# Binding an acidic surface on a DUF2262 protein

How can a small helical protein grip a surface where acidic side chains lie among exposed nonpolar ones? Carboxylates are costly to take out of water, while nonpolar groups benefit from burial. This site on a DUF2262 domain-containing protein from Ruminococcus presents both to an 86-residue minibinder.

Target sequence: MGDIVLKRQDSDEWAFVFETKLWGRSLKIEILTEDIDVTDSTAAEILPEVERAVGFVNSRKAEIIAALIDDDALDMADDWASSAEEDPDEEDCYIMEDGRKVRTPISEEVFTSMLGIAEASLEFCEDTDKISNIQLYLTCDPDIFAGHAIDVQIDGDGNIEVCGLCG

Starting binder: SLSPEEQARIREAVLEEQREILPELRAKLKELEKTASPKNVKRFRKILGHMEKLYGKISNPKTSFDKAMFLAELFQNEAARARRIN

Co-folded model of the target and the binder:
């Protein structure tokens, strides 16, 4: 059940696409199929696992953020924010490219409020019953990391790996 | 992908360059203390202090290679900012 409708794409690799909300924002999400013979029944076969993966990402934002903090994302955010132009009137207050102000040190609560999913994809390899990877690219608003995204990967068992800044 | 040996060589080359830049900027601070506005001296000191902390993080063996390279990018951006203050 759910509102997810998989659409077949004109690609052997990126066989399907769908739209859904992740952390309150609509995204187009592509599905990579590796070592799978895609047939007319494949969409129905993978849909339950696609729904589970979306549910996991939406229900476990706090767990994903805890993984980011364990990988020193707050320290990196402070380092990047403090390299911006300093507000002439307020100590430890920095002006982002869009004119918004960020105070350091950045609290966990403030970091959480800034964070969003800019891109996501799902990967199936060999097996239609279990996702092999959930790929997330996370960005801050305002853009503290100056165009870089945080690369996060979640395997089929729900293990979260923070791969660092990319872009 | 780079081997651990290649990563170590690149990281050491980065650190060696930073060890040359930091004394240059420390010397510039002494000049600025004589010639620049108090506001610009304060701004320069803050940037240089941040660069000293970045150097410490980049040289720390617990910092992964990929994190060290992103911090090195930031170090270079800070160096450019510092060089523009007069």
């Amino acid at each position: 059940m759910g509102d997810i409708v998989l659409k077949r794409q004109d690609s052997d690799e990126w066989a399907f696409v769908f739209e859904t909300k992740l952390w309150g924002r609509s995204l187009k999400i592509e599905i990579l199929t590796e070592d799978i013979d895609v047939t007319d029944s494949t969409a129905a076969e993978i849909l339950p696992e696609v729904e589970r993966a979306v549910g996991f990402v939406n229900s476990r934002k706090a767990e994903i953020i805890a993984a980011l903090i364990d990988d020193d994302a707050l320290d990196m955010a402070d380092d990047w924010a403090s390299s911006a132009e300093e507000d002439p009137d307020e100590e430890d207050c920095y002006i982002m490219e869009d004119g918004r102000k960020v105070r350091t040190p950045i609290s966990e609560e403030v970091f959480t409020s800034m964070l969003g999913i800019a891109e996501a994809s799902l990967e199936f390899c060999e097996d239609t019953d279990k996702i092999s990877n959930i790929q997330l690219y996370l960005t801050c608003d305002p853009d503290i990391f100056a165009g870089h995204a945080i690369d996060v990967q979640i395997d089929g068992d729900g293990n979260i790996e923070v791969c660092g800044l990319c872009g | 992908s780079l081997s651990p040996e290649e990563q170590a060589r690149i990281r050491e080359a980065v650190l060696e360059e930073q060890r040359e830049i930091l004394p240059e900027l420390r010397a510039k601070l002494k000049e600025l203390e004589k010639t620049a506005s108090p506001k610009n001296v304060k701004r320069f000191r803050k940037i240089l202090g941040h660069m000293e902390k970045l150097y410490g993080k980049i040289s720390n063996p617990k910092t992964s290679f990929d994190k060290a390279m992103f911090l090195a990018e930031l170090f270079q951006n800070e160096a450019a900012r510092a060089r523009r203050i007069n």

All structures and binding outcomes here are computed, not measured. Each step alters the running best, and its substitutions carry forward only where stated. Residues belong to the binder unless labelled as the target's.

## Helix 3 and its neighbours on helix 2

Problem 1. On helix 3, N77 has no lasting contact and E78 rests against target S83. What do N77R and E78N do?

Solution. Predicted affinity is much higher, and both carry forward. N78 hydrogen-bonds to target S83, while R77 grazes target W80 and A146. A more positive charge probably suits this acidic surface, though neither substitution is tested alone.

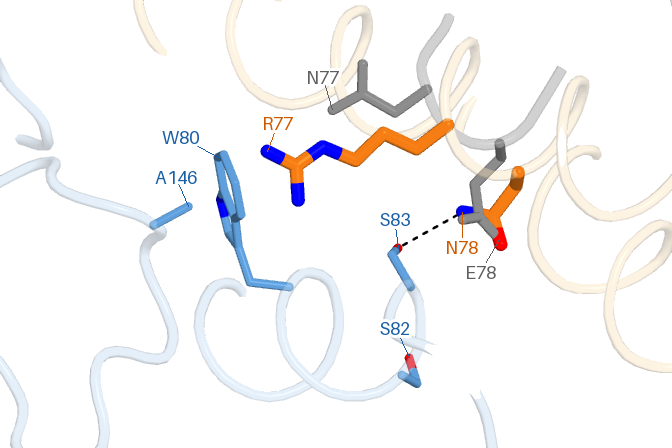
E78N and N77R near target W80, S83 and A146, with old side chains gray, new ones orange and target residues blue. These views use one predicted model apiece and draw its polar contacts as dashes; only those that persist from model to model count as bonds in the text.

Problem 2. K42 on helix 2 pairs with target E91, and L74 on helix 3 touches target D79 and W80. How do K42Y and L74F fare?

Solution. The design ranks far worse. Its modelled placement is unreliable, so contacts cannot explain why. Lost charge or crowding at 74 may contribute.

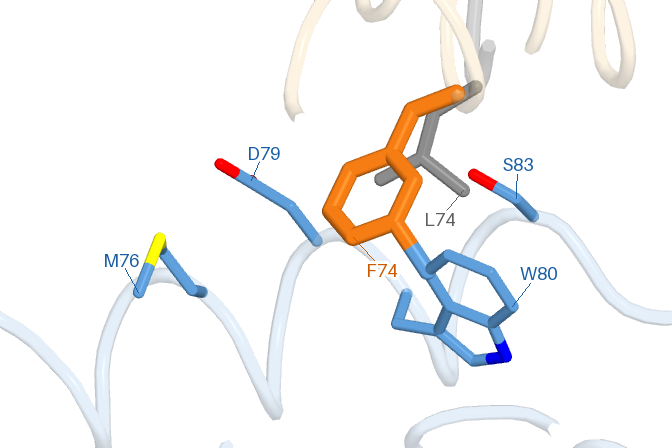
L74F near target M76, D79, W80 and S83.

Problem 3. Early in helix 3, D66 lacks a steady partner, while K67 contacts target D71, D72 and M76. What follows from D66N and K67R?

Solution. The pair is expected to enhance affinity and joins the running best. N66 hydrogen-bonds to the backbone of target L165, and R67 moves the salt bridge from target D72 to D71. The added bond and the removal of an acid may both help.

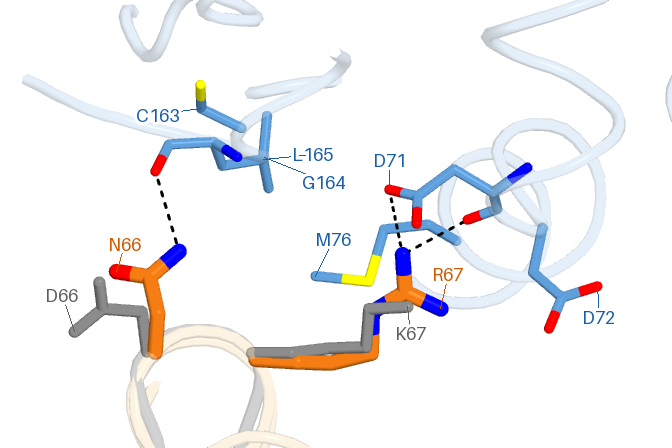
K67R and D66N near target D71, D72, M76 and L165.

Problem 4. On helix 3, F70 lies against target W80, H148, L165 and C166, and R81 spans target S82 to E85. What about F70N with R81H?

Solution. Predicted affinity hardly moves. N70 touches target M76 and L165, while H81 hydrogen-bonds to target E85 and the S83 backbone. These contacts may offset those lost.

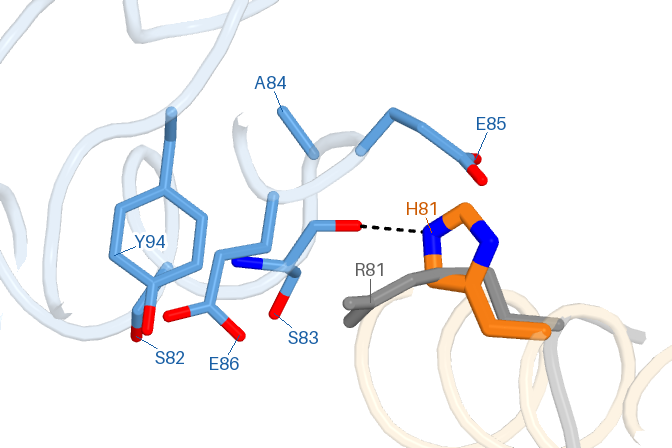
R81H near target S83, A84 and E85.

Problem 5. R67 engages target D71 and M76, and F70 covers the patch around target W80 and L165. How do R67K and F70V compare?

Solution. The design is predicted to bind far more weakly. K67 keeps only its salt bridge, V70 touches target M76, W80 and L165, and N66 loses its backbone bond. Since asparagine is tolerated at 70, valine's branched shape or the loosened neighbours may matter more than the missing ring.

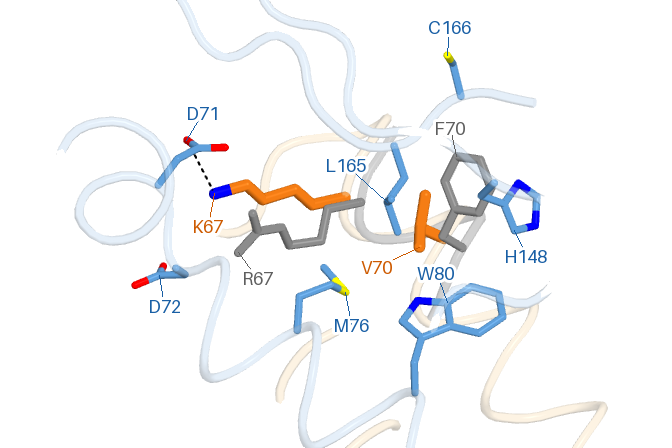
F70V and R67K near target D71, M76, W80 and L165.

## Around the target's D79 to E86 stretch

Problem 6. H50 on helix 2 hydrogen-bonds to target D79 and touches target S82. R81 bonds to the backbone of target S82 and A84 and pairs with target E85. What do H50N and R81K change?

Solution. The ranking is about the same. N50 only brushes target S82. K81 keeps the backbone bonds and, along with R43, replaces K46 as the partner of target E86. Lysine seems an adequate stand-in.

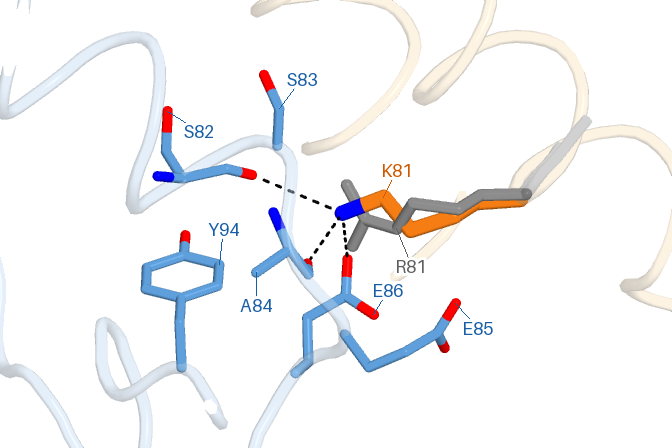
R81K near target S82, A84, E85 and E86.

Problem 7. Starting from those same H50 and R81 contacts, what happens with H50K and R81K?

Solution. The predicted effect is neutral. K50 touches target S82, and K81 again reaches target E86. The bond from H50 to target D79 appears dispensable.

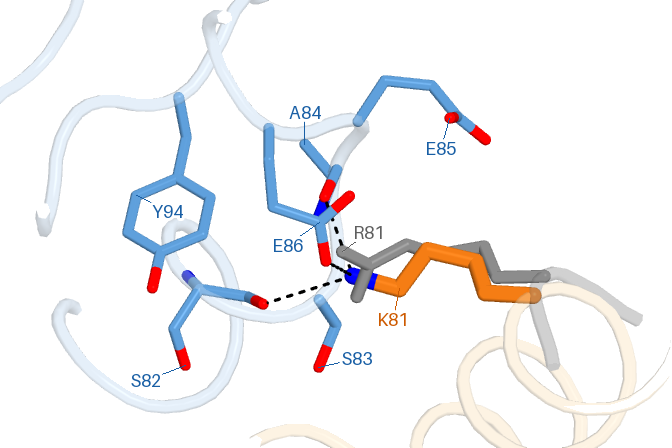
R81K beside target S82 through E86.

Problem 8. L71 on helix 3 touches target M76, and R81 holds the target's backbone and E85. How do L71K and R81F fare?

Solution. Predicted affinity is much lower, although K71 forms salt bridges with target D75 and D79. F81 rests on target A84 and E85 but cannot donate side-chain hydrogen bonds. Losing those bonds, or the cover that L71 and R67 give target M76, may outweigh the new bridges.

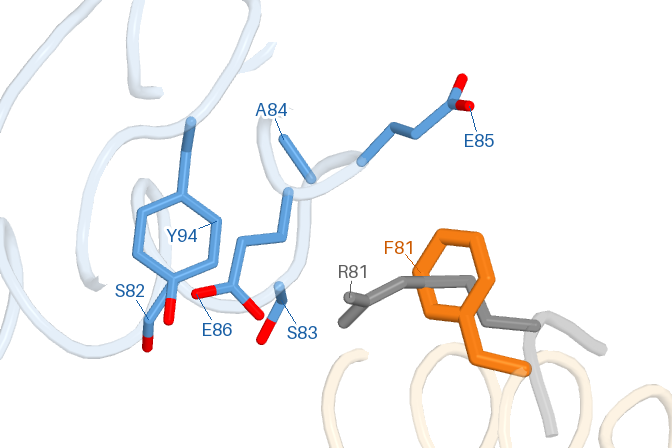
R81F near target S82, A84 and E85.

Problem 9. R77 skims target W80, S83, A84 and A146, and N78 hydrogen-bonds to target S83. What do R77H and N78T do?

Solution. They are expected to reduce affinity sharply. T78 keeps the bond, but H77 has no lasting contact and R81 loses its hold on target S82 and S83. A ring beside a branched residue may seat this part of the helix poorly.

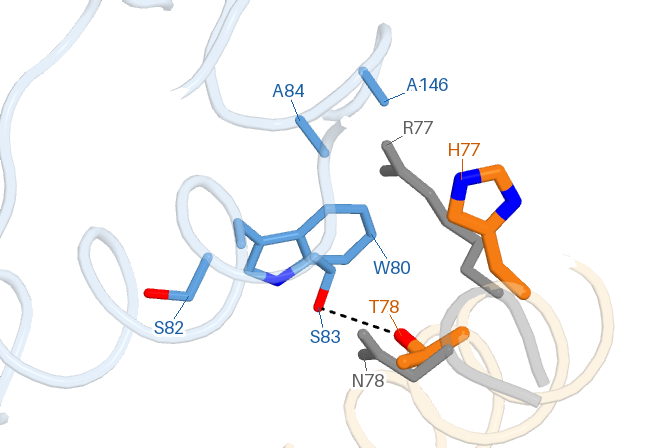
N78T and R77H near target W80, S83 and A84.

Problem 10. K46 on helix 2 pairs with target E86 and D92, while R77 lightly touches the area around target W80. What about K46A with R77F?

Solution. The predicted effect is strongly negative. A46 cannot form salt bridges, F77 leans on target S83, and R81 again loses its bond to target S82. Removing positive charge may hurt, as may a ring at 77.

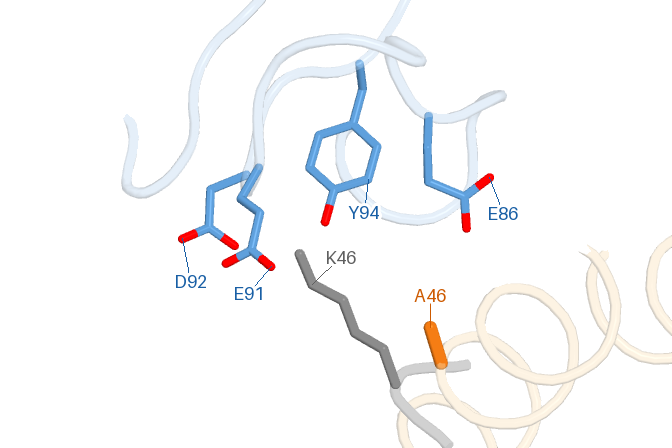
K46A near target E86, E91, D92 and Y94.

Problem 11. L74 touches target D79 and W80, and R81 spans target S82 to E85. How do L74A and R81K compare?

Solution. The design is predicted to bind more tightly and becomes the running best. A74 still touches target W80, F70 gains target M76 and F145, and K81 and R43 pair with target E86. R81K appears in neutral steps earlier, so the smaller residue at 74 may let the helix settle, although no step isolates it.

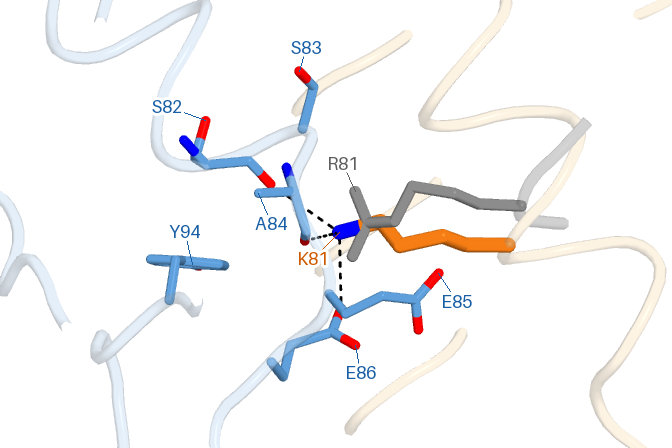
R81K near target S83, A84, E85 and E86.

## The acidic rim and the target's W80 patch

Problem 12. R43 on helix 2 pairs with target E86, and R67 engages target D71, D72 and M76. What follows from R43K and R67F?

Solution. This variant ranks far worse. F67 meets target M76, G164 and L165 but gives up the polar bonds, and neither K43 nor K81 holds target E86. Nonpolar contact probably cannot repay the lost charge pairing.

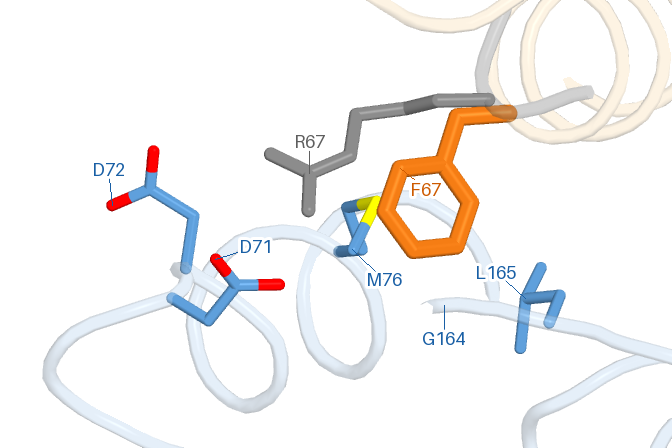
R67F near target D71, D72, M76 and L165.

Problem 13. On helix 3, L71 now rests on target D79 and E73 on target W80. What do L71V and E73K do?

Solution. Predicted affinity is essentially unchanged. V71 scarcely reaches target D79, while K73 stays against target W80 and hydrogen-bonds to target H148. A small loss and a small gain may cancel.

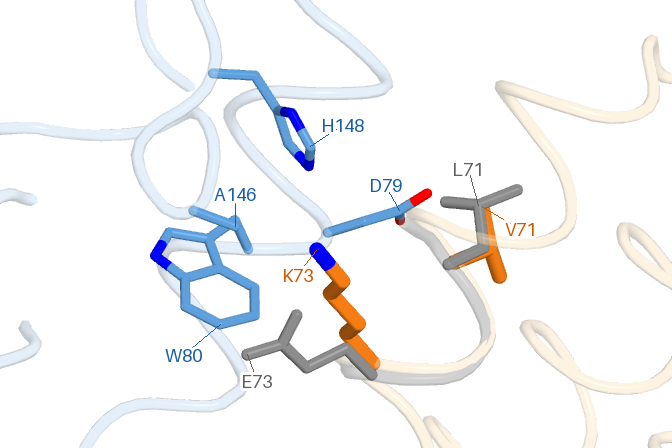
E73K and L71V near target D79, W80 and H148.

Problem 14. E73 touches target W80, and R84, late in helix 3, pairs with target E85. How do E73Q and R84V fare?

Solution. The design ranks about level. Q73 keeps the contact, while V84 has no steady partner. Net charge is preserved, and the lost peripheral bridge may be worth little.

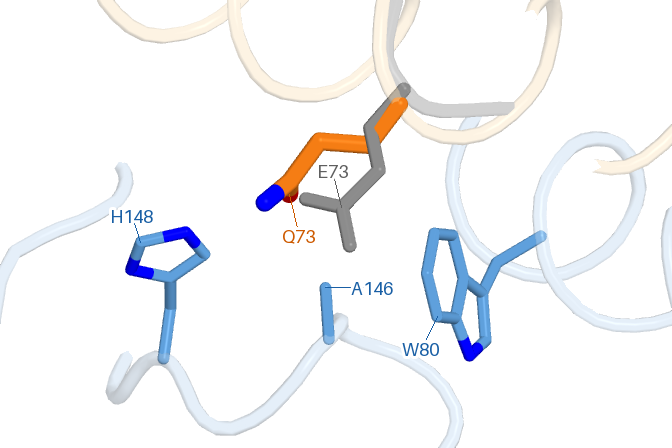
E73Q near target W80, A146 and H148.

Problem 15. K46 pairs with target D92, and H50 touches target S82. What about K46H and H50R?

Solution. Little change in affinity is expected. H46 disengages, but R50 keeps target S82 and pairs with target E86. One salt bridge plausibly replaces another.

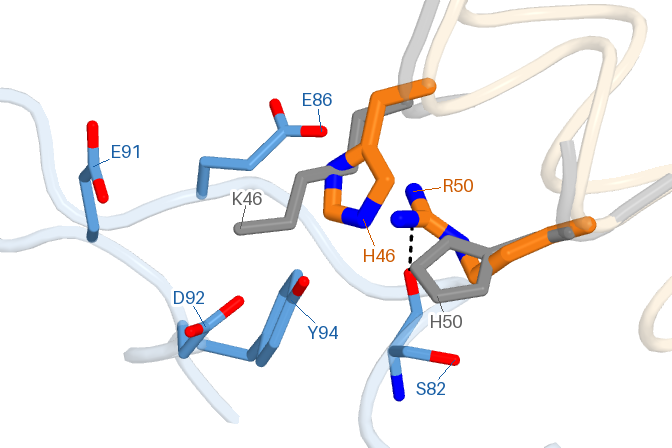
H50R and K46H near target S82, E86 and D92.

Problem 16. K57 on helix 2 pairs with target D79. R77 now lies along target W80, S83 and A84, hydrogen-bonding to the serine. What do K57N and R77I change?

Solution. Predicted affinity is lower. N57 loses the salt bridge, and I77 touches target W80 and S83 without the hydrogen bond. Either polar loss could be responsible.

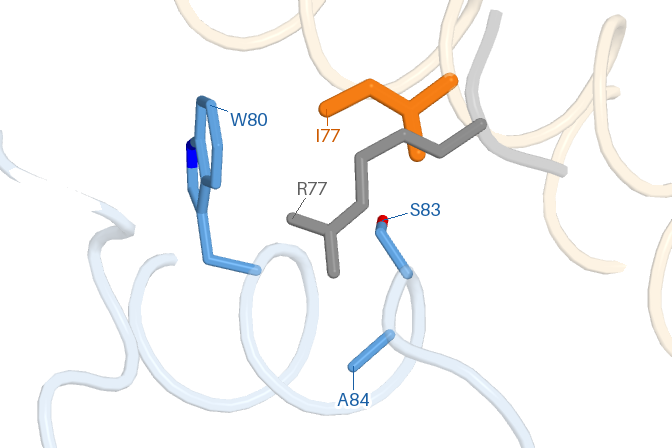
R77I near target W80, S83 and A84.

Problem 17. R67 pairs with target D71 and D72, and R77 bonds to target S83. How do R67K and R77N compare?

Solution. The ranking holds roughly steady. K67 retains target D71 and M76, including the backbone bond, and N77 hydrogen-bonds to target S83. Those interactions seem to matter more than arginine itself, which also casts suspicion on F70V in step 5.

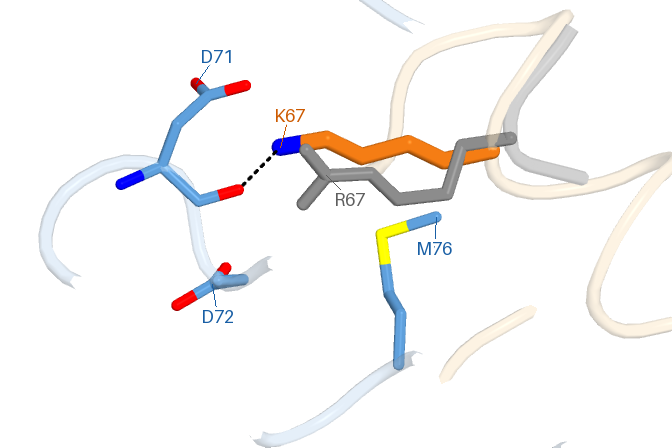
R67K near target D71, D72 and M76.

Problem 18. On helix 3, N66 now only grazes target L165, and M69 has no lasting contact. What do N66E and M69L do?

Solution. The predicted effect is negligible. Neither new residue steadily contacts the target, which may explain why even an acid is tolerated.

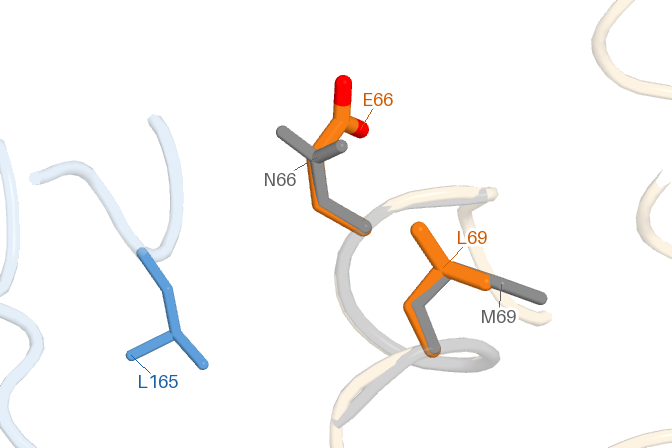
N66E and M69L near target L165.

## The whole interface

The best design comes from step 11 and carries D66N, K67R, L74A, N77R, E78N and R81K. It ranks far better than the start, and its interface is predicted with confidence.

Final binder: SLSPEEQARIREAVLEEQREILPELRAKLKELEKTASPKNVKRFRKILGHMEKLYGKISNPKTSFNRAMFLAEAFQRNAAKARRIN

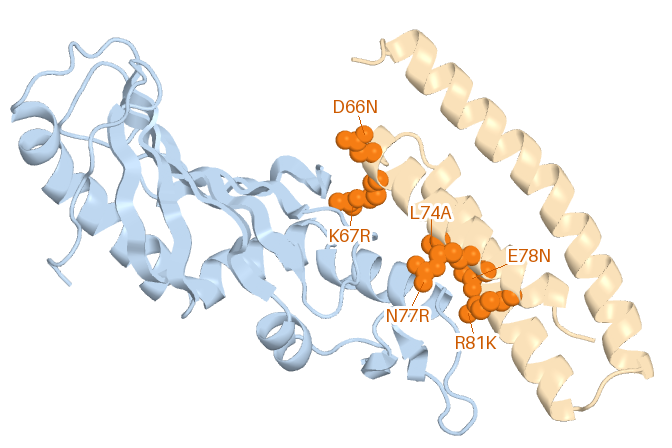
The final complex, with the target pale blue, the binder pale orange and side chains that differ from the start as orange spheres.

The predictions favor a compact helix 3 face against target M76 and W80, flanked by positive charges and hydrogen-bond donors. Because substitutions come in pairs, individual preferences remain inferences.

At the centre, they favor a small residue at 74 and phenylalanine at 70, where asparagine is also tolerated. Around it, they favor arginine or lysine at 67 for target D71, arginine or asparagine at 77 and asparagine at 78 for target S83, and a donor at 81 for the target's backbone. On helix 2, K42, R43, K46 and K57 meet target E91, E86, D92 and D79 respectively. Positions 50, 66, 69, 73 and 84 appear more forgiving.

The predictions disfavor designs with phenylalanine at 67, 74, 77 or 81, valine at 70, lysine at 71, or histidine or isoleucine at 77, as well as those that strip positive charge from helix 2 without replacing it.